# Designing a minibinder for a 4Fe-4S dicluster protein

The target is a 4Fe-4S dicluster domain-containing protein from Desulfovibrionaceae.

Target sequence: MSSTQLLPPGAGDKKRFLQNCIHCGKCVEACRFDALKITEGLNPMTAGTPYIDPEKAPCFLCMHCGPACPTGAISAIEQKDADMGAAFLDKNQCFTYLGAVICRTCFEKCPMRNTAIVLENGYLPVITDQCVGCGVCAYVCPRHAITLIPRERIHEKVRSEA

Starting binder: VSKKYMRLWKRYYARFKKRFGVDIYEVAEYYIKNNLKLSKKELREYIKRRYPNVSEKIIDAVVSKLLRFKKYFQ

Computed backbone of the complex, before any changes:
Amino acid sequence: MSSTQLLPPGAGDKKRFLQNCIHCGKCVEACRFDALKITEGLNPMTAGTPYIDPEKAPCFLCMHCGPACPTGAISAIEQKDADMGAAFLDKNQCFTYLGAVICRTCFEKCPMRNTAIVLENGYLPVITDQCVGCGVCAYVCPRHAITLIPRERIHEKVRSEA
Amino acid sequence: VSKKYMRLWKRYYARFKKRFGVDIYEVAEYYIKNNLKLSKKELREYIKRRYPNVSEKIIDAVVSKLLRFKKYFQ
């Protein structure tokens, strides 16, 4: 349905990022997995802004975009600090939770497996609070059981639940 | 490009100049005056000459922006 677009890992708050991004494209050139794309259009405030569409090409957390950024709009950080968002698994759609088959694809493909995704009782995938929201699990899930929530909405959701 | 967006663009780049020392709008005008025919190297050399205290990283970023934005200047 609606596409979920992410900022590069290390971009942080969207408003701050947009104020410091000069739309140079150096982060896209540095991305080793072709996950970063450039926003097209005639709006001078948004054209050239990098984004990730995890449904088309998720971020594999290579972390090269931060060091490539000349203004500090994208910070040079470690994978665990990426804070791109969070993934949420719908147990009503997951093959393993439905008891149809044992599927662990999201766990096996996660760049941070055994931290961001663990196997409860050895087989049930559980997305932990260590998830940074890169989108790989949502991309690879054969049932599309995993929803990715961008950082902006995740922080709003956590505040409302507190 | 509408006057609303041009005003926002000018304000944005004024802040960039204050922070990083290069006027992207001025460099863009130079590029346009040369019929968008300057090479990457020629743009870099112009910025170095015009703004001698700006880092190579920032110069490269400005050049990359202008080359990508070339289609919008036509």

All structures and binding effects described here are computed rather than measured.

## Helix 4 and its surroundings

Q: What do Lys57→Tyr and Arg68→Leu do in the binder's helix 4?

A: They are expected to hurt, so the starting design remains the baseline, the best design so far. Lys57 hydrogen-bonds to the target's Pro67 backbone and rests on its Pro70, while Arg68 skims the target near Cys24. The variant cannot be placed reliably, leaving the cause open.

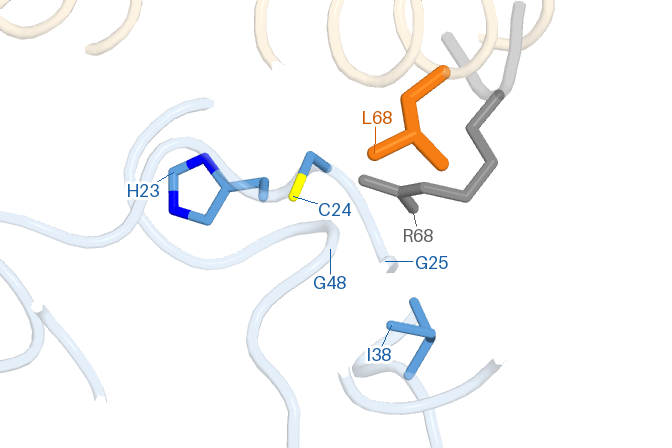
Arg68→Leu is overlaid on the earlier pose near target His23, Cys24 and Gly25, with the old side chain gray, the new one orange and target residues blue. Only one of the repeated predictions is pictured each time, with dashes for its possible hydrogen bonds; a bond that most other predictions lack is treated as absent in the text.

Q: How about Ile58→Ala with Lys71→Arg, on the same helix?

A: This variant is expected to be a much weaker binder. Ile58 lies against target Pro70, and Lys71 forms a salt bridge with target Glu40. Alanine offers less packing surface and arginine reshapes the charged tip, but with no dependable pose, either could be responsible.

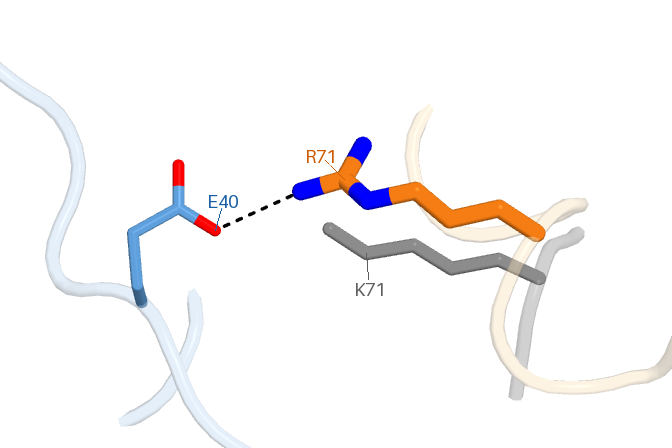
Lys71→Arg is shown beside target Glu40.

Q: What happens when a ring gives way to a charge, in Phe69→Lys?

A: The design comes out far behind in the prediction. Phe69 sits against the target's His23 and Ala47. The lysine's placement is uncertain, though the ring's packing may matter with these particular neighbors around it.

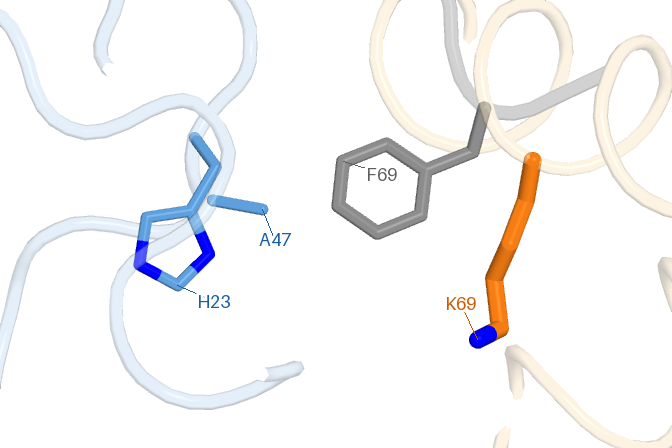
Phe69→Lys is overlaid on the earlier pose beside target His23 and Ala47.

Q: Suppose we combine Phe20→Asn, in a binder loop, with Lys57→Leu?

A: The pair is expected to hurt. Asparagine removes the ring that covers target Thr71, and leucine cannot make lysine's hydrogen bond to target Pro67. Both are plausible costs, although no trustworthy complex emerges to check them.

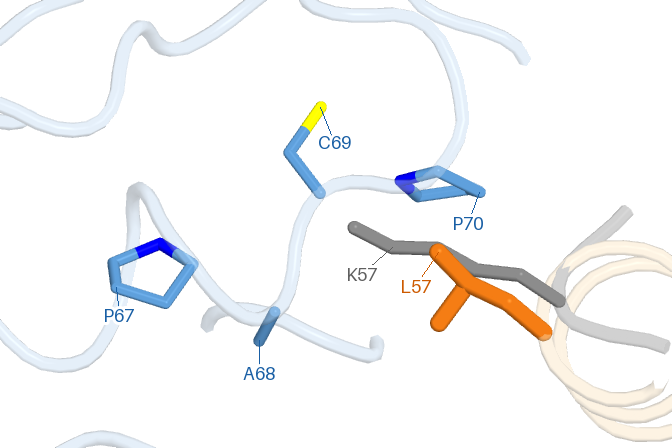
Lys57→Leu appears beside target Pro67 through Pro70.

Q: Where do Val62→Leu and Tyr72→Lys take helix 4?

A: The result is expected to be a weaker binder, with an unresolved pose. Val62 only grazes target Ile22, whereas Tyr72 lies across the target's Gly41 and Leu42 and hydrogen-bonds to that glycine's backbone. Tyrosine seems to have more to lose, but this step does not separate the changes.

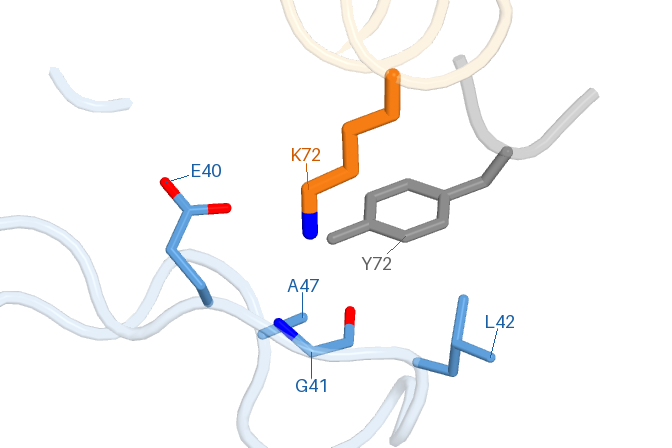
Tyr72→Lys is overlaid on the earlier pose near target Glu40, Gly41 and Leu42.

Q: And if Lys57→Leu comes with Trp9→Tyr in helix 1?

A: That comes out behind in the prediction. The ring resting on target Pro44 shrinks, and the amine that reaches target Pro67 disappears. There is no reliable pose, but every uncharged replacement of Lys57 has accompanied a setback, hinting that its charge or hydrogen bond is useful.

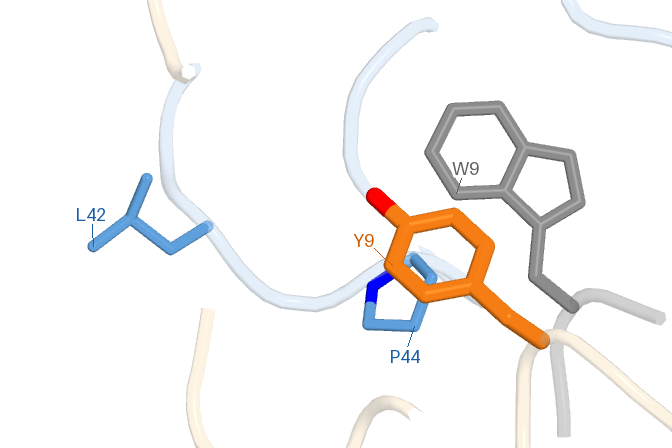
Trp9→Tyr is drawn with target Leu42 and Pro44.

Q: What does shortening a helix 4 side chain with Lys65→Thr do?

A: It is expected to help greatly, and the variant becomes the baseline. Lysine hydrogen-bonds to the target's His23 and Ile22 backbone and leans on its Cys24; threonine keeps only the backbone bond. Meanwhile, binder Tyr13 gains a hydrogen bond to target His23, and binder Phe16 meets target Asn20. The compact side chain may let helix 1 settle against this target loop.

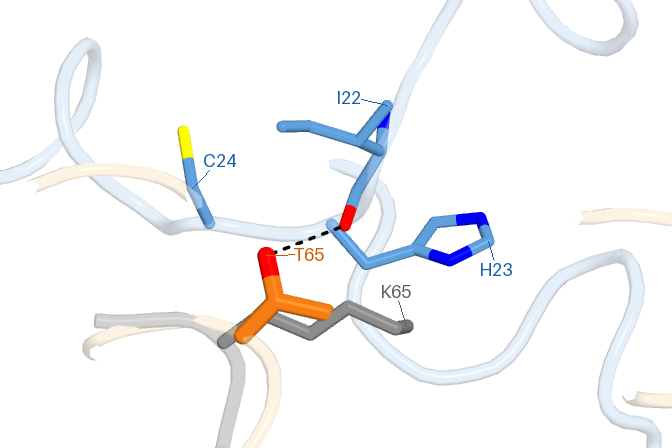
Lys65→Thr is shown with target Ile22, His23 and Cys24.

## Helix 1 and the target's His23 loop

Q: What comes of removing a hydroxyl with Tyr13→Phe?

A: The change is expected to hurt and is set aside. Tyrosine hydrogen-bonds to the target's Ile22 backbone and His23, while phenylalanine can only pack against them. Binder Tyr12 picks up a bond to that histidine and binder Arg68 meets target Cys24, apparently too little compensation in this setting.

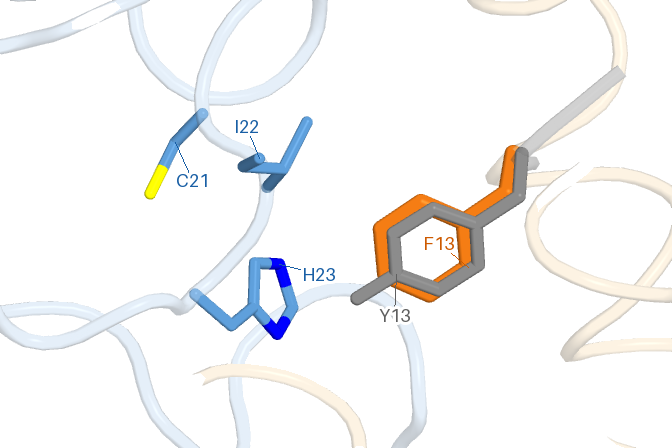
Tyr13→Phe appears beside target Cys21, Ile22 and His23.

Q: How does Arg15→Tyr fare, further along helix 1?

A: It is expected to make a far weaker binder. Arg15 only brushes the target's Gln19 and Met45, and the variant has no convincing placement, so the contacts do not explain the drop.

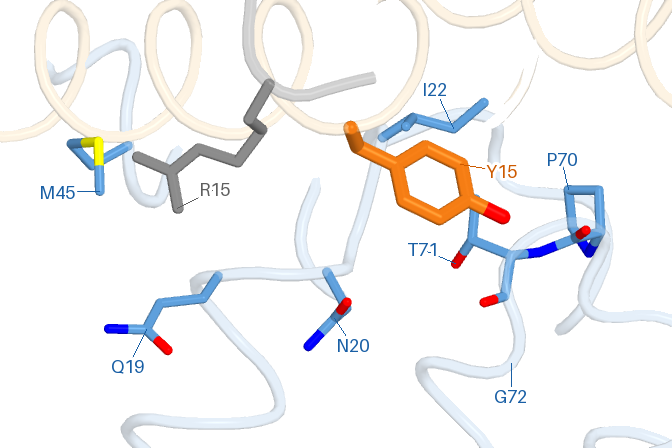
Arg15→Tyr is overlaid on the earlier pose near target Gln19, Asn20 and Met45.

Q: What about Arg15→His, together with Ser64→Ile in helix 4?

A: This step comes out behind in the prediction. His15 hydrogen-bonds to the target's Gln19 backbone, while Ile64 stays against target Cys24 and trades serine's hydrogen bond to target Lys26 for packing. Despite gains elsewhere, binder Lys57 loses its bond to target Pro67 and binder Ile58 leaves target Pro70, suggesting that helix 4 shifts unfavorably.

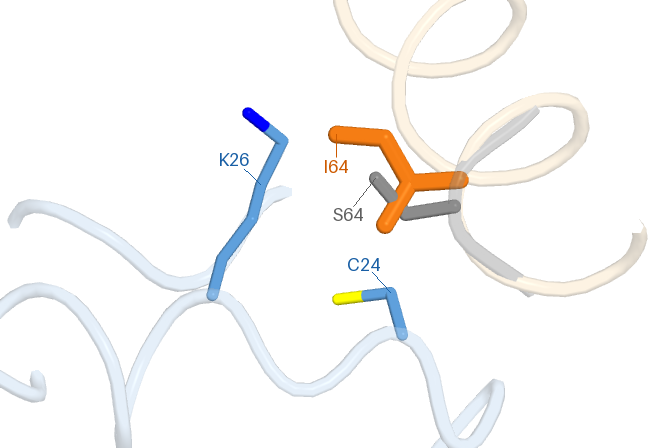
Ser64→Ile is drawn with target Cys24 and Lys26.

Q: What if Tyr13→Phe and Phe69→Lys are made together?

A: The combination comes out ahead in the prediction, and both changes join Thr65 in the baseline. Phe13 again gives up its hydrogen bonds and lies against the target's Ile22 and His23. Lys69 preserves packing with that histidine while hydrogen-bonding to it and to the target's Ala47 backbone.

Each change fared poorly alone, so perhaps lysine takes over the polar role that tyrosine vacates. However, Phe69→Lys was first tried without Thr65, which could also account for the reversal.

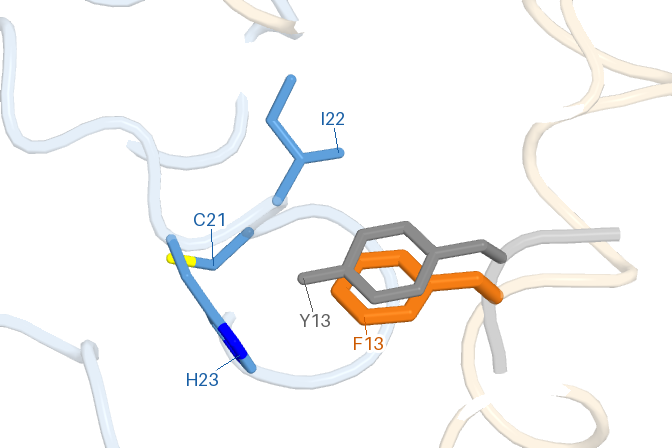
Tyr13→Phe is shown with target Cys21, Ile22 and His23.

Q: How does helix 1 respond to Trp9→Leu and Phe16→Gln?

A: The prediction is about level, and the baseline stays. Leu9 rests on target Pro44, which tryptophan by now hardly reaches. Gln16 retains phenylalanine's contact with target Ile22 and adds a hydrogen bond to the target's Gln19 backbone. Neither ring appears essential here.

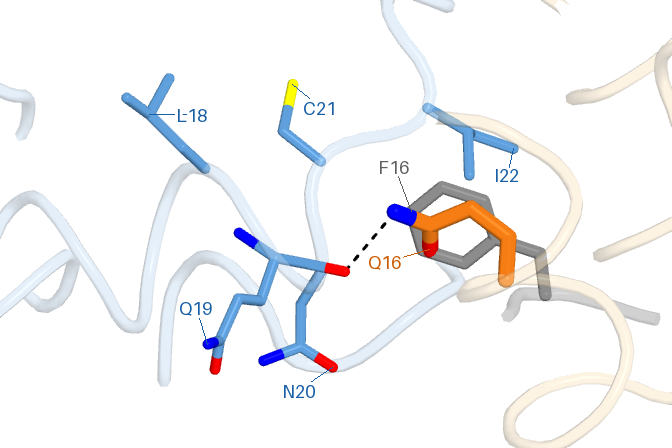
Phe16→Gln appears beside target Leu18 through Ile22.

## The flanks of the interface

Q: What follows from Leu8→Asn in helix 1 and Lys57→Arg in helix 4?

A: Predicted binding is essentially unchanged, and neither is kept. Asn8 touches target Pro44 as leucine does. Arg57 maintains lysine's contacts with the target's Pro67 and Pro70 and adds a bond to its Cys69 backbone, consistent with a positively charged donor suiting these backbone carbonyls.

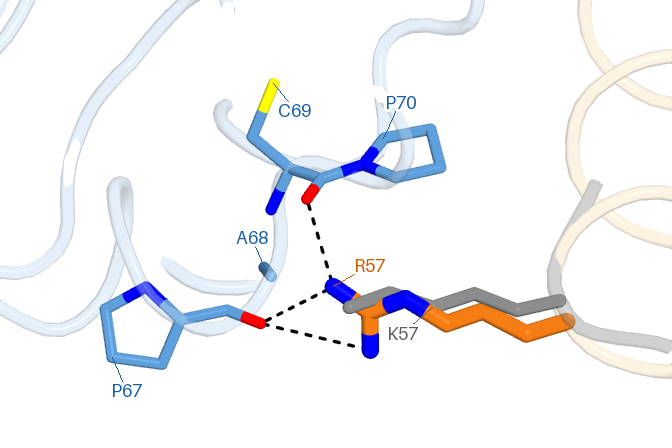
Lys57→Arg is drawn with target Pro67 through Pro70.

Q: Suppose helix 4 takes Ser64→Met and Arg68→Met?

A: A weaker binder is expected. Both original side chains hydrogen-bond to the target's Cys24 backbone, and Arg68 now also forms a salt bridge with target Glu29. The methionines offer only packing, against target Cys24 and Ile38 respectively, probably a poor exchange for those polar contacts.

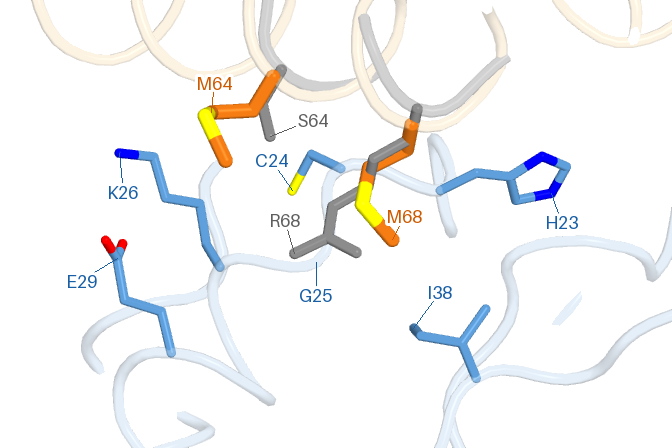
Ser64→Met and Arg68→Met are shown near target Cys24, Glu29 and Ile38.

Q: What do Arg19→Gln in the binder's loop and Ile58→Met bring?

A: They are expected to hurt badly. Arg19 hydrogen-bonds to target Asn20 and Ile58 rests on target Pro70, but neither replacement holds a lasting contact. Binder Arg68 also loses its salt bridge, and binder Ser64 its backbone bond, suggesting a disturbance that spreads across the interface.

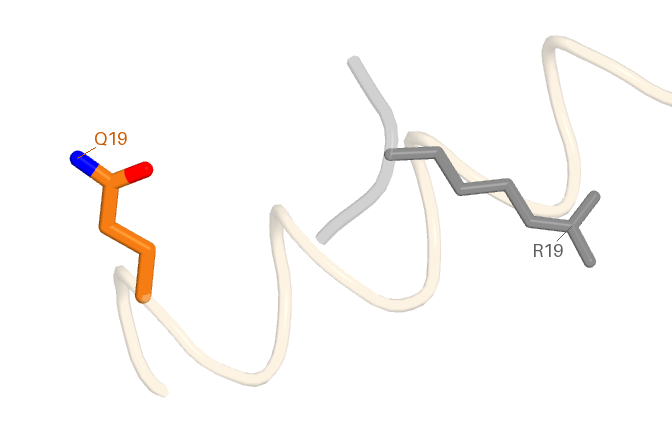
Arg19→Gln is shown with the old binder overlaid on the new pose and no target residue near enough to draw.

Q: How do Trp9→Phe in helix 1 and Leu67→Lys in helix 4 turn out?

A: The variant is expected to be a stronger binder, and both changes enter the baseline. Either ring only grazes target Pro44, neither residue at position 67 steadily touches the target, and binder Ile24 loses contact with target Ile22. Lysine might suit an exposed helix surface, but the contacts leave the gain unexplained.

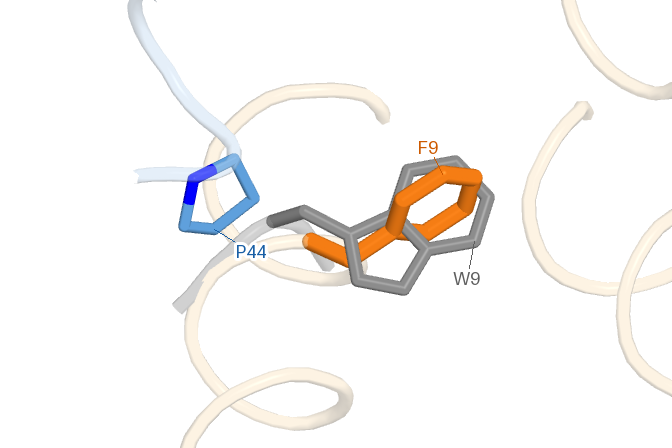
Trp9→Phe appears beside target Pro44.

Q: What is the effect of Phe13→Leu with Arg19→Lys?

A: The pair comes out behind in the prediction and is dropped. Leu13 loses the ring's contact with the target's Ile22 and His23. Lys19 keeps the hydrogen bond to target Asn20 but lacks arginine's bond to the target's Thr71 backbone. Reduced reach at either position could be the cause.

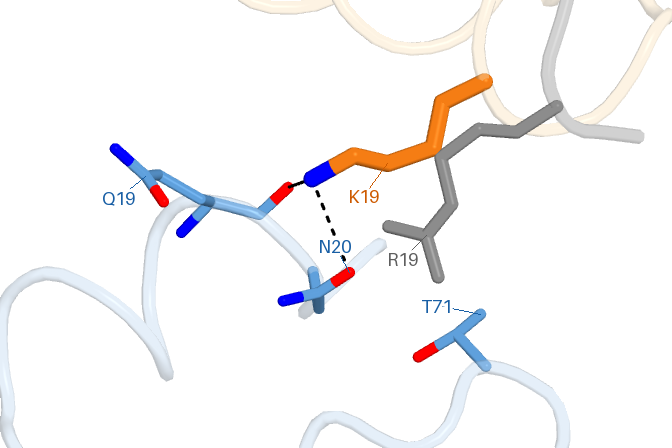
Arg19→Lys is drawn with target Gln19, Asn20 and Thr71.

## The whole interface

The best design carries Trp9→Phe, Tyr13→Phe, Lys65→Thr, Leu67→Lys and Phe69→Lys. It is expected to be a much stronger binder than the start, and its interface is modelled with confidence.

Final binder: VSKKYMRLFKRYFARFKKRFGVDIYEVAEYYIKNNLKLSKKELREYIKRRYPNVSEKIIDAVVSTLKRKKKYFQ

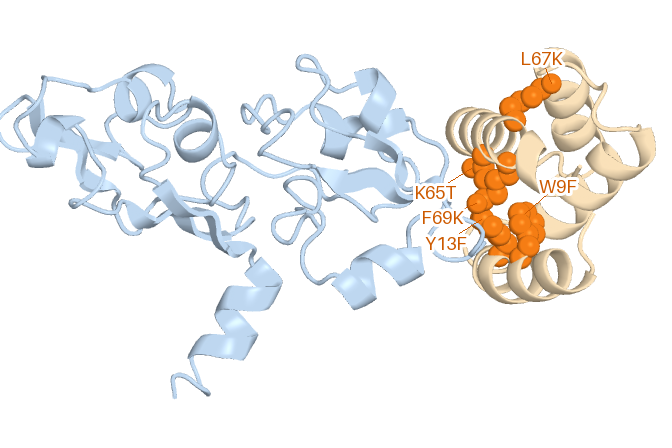
The final complex shows the target in pale blue and the binder in pale orange, with side chains that differ from the start as orange spheres.

The predictions favor a binder that surrounds the target's Ile22, His23 and Cys24. The clearest preference is for a compact threonine at binder position 65, hydrogen-bonding to that loop's backbone. With it in place, the binder's Phe13 and Lys69 are favored as a pair, supplying a ring and a donor around the histidine. Binder Tyr12 adds packing and backbone bonds, and Phe16 adds packing, though glutamine appears tolerable there.

Evidence around this center comes mostly from paired changes and is less certain. It favors a positive donor at binder position 57 and isoleucine at 58 beside target Pro70, Arg19 and Phe20 beside target Thr71, and a small polar Ser64 beside target Cys24. The binder's Arg68 and Lys71 answer the charges of target Glu29 and Glu40, while its Tyr72 covers target Gly41 and Leu42.

The predictions discourage exchanging the polar side chains at binder positions 57, 64 and 68 for hydrophobic ones, removing the ring at 13 or 72, and placing tyrosine at 15. They also favor retesting a discarded change once its neighbors are different.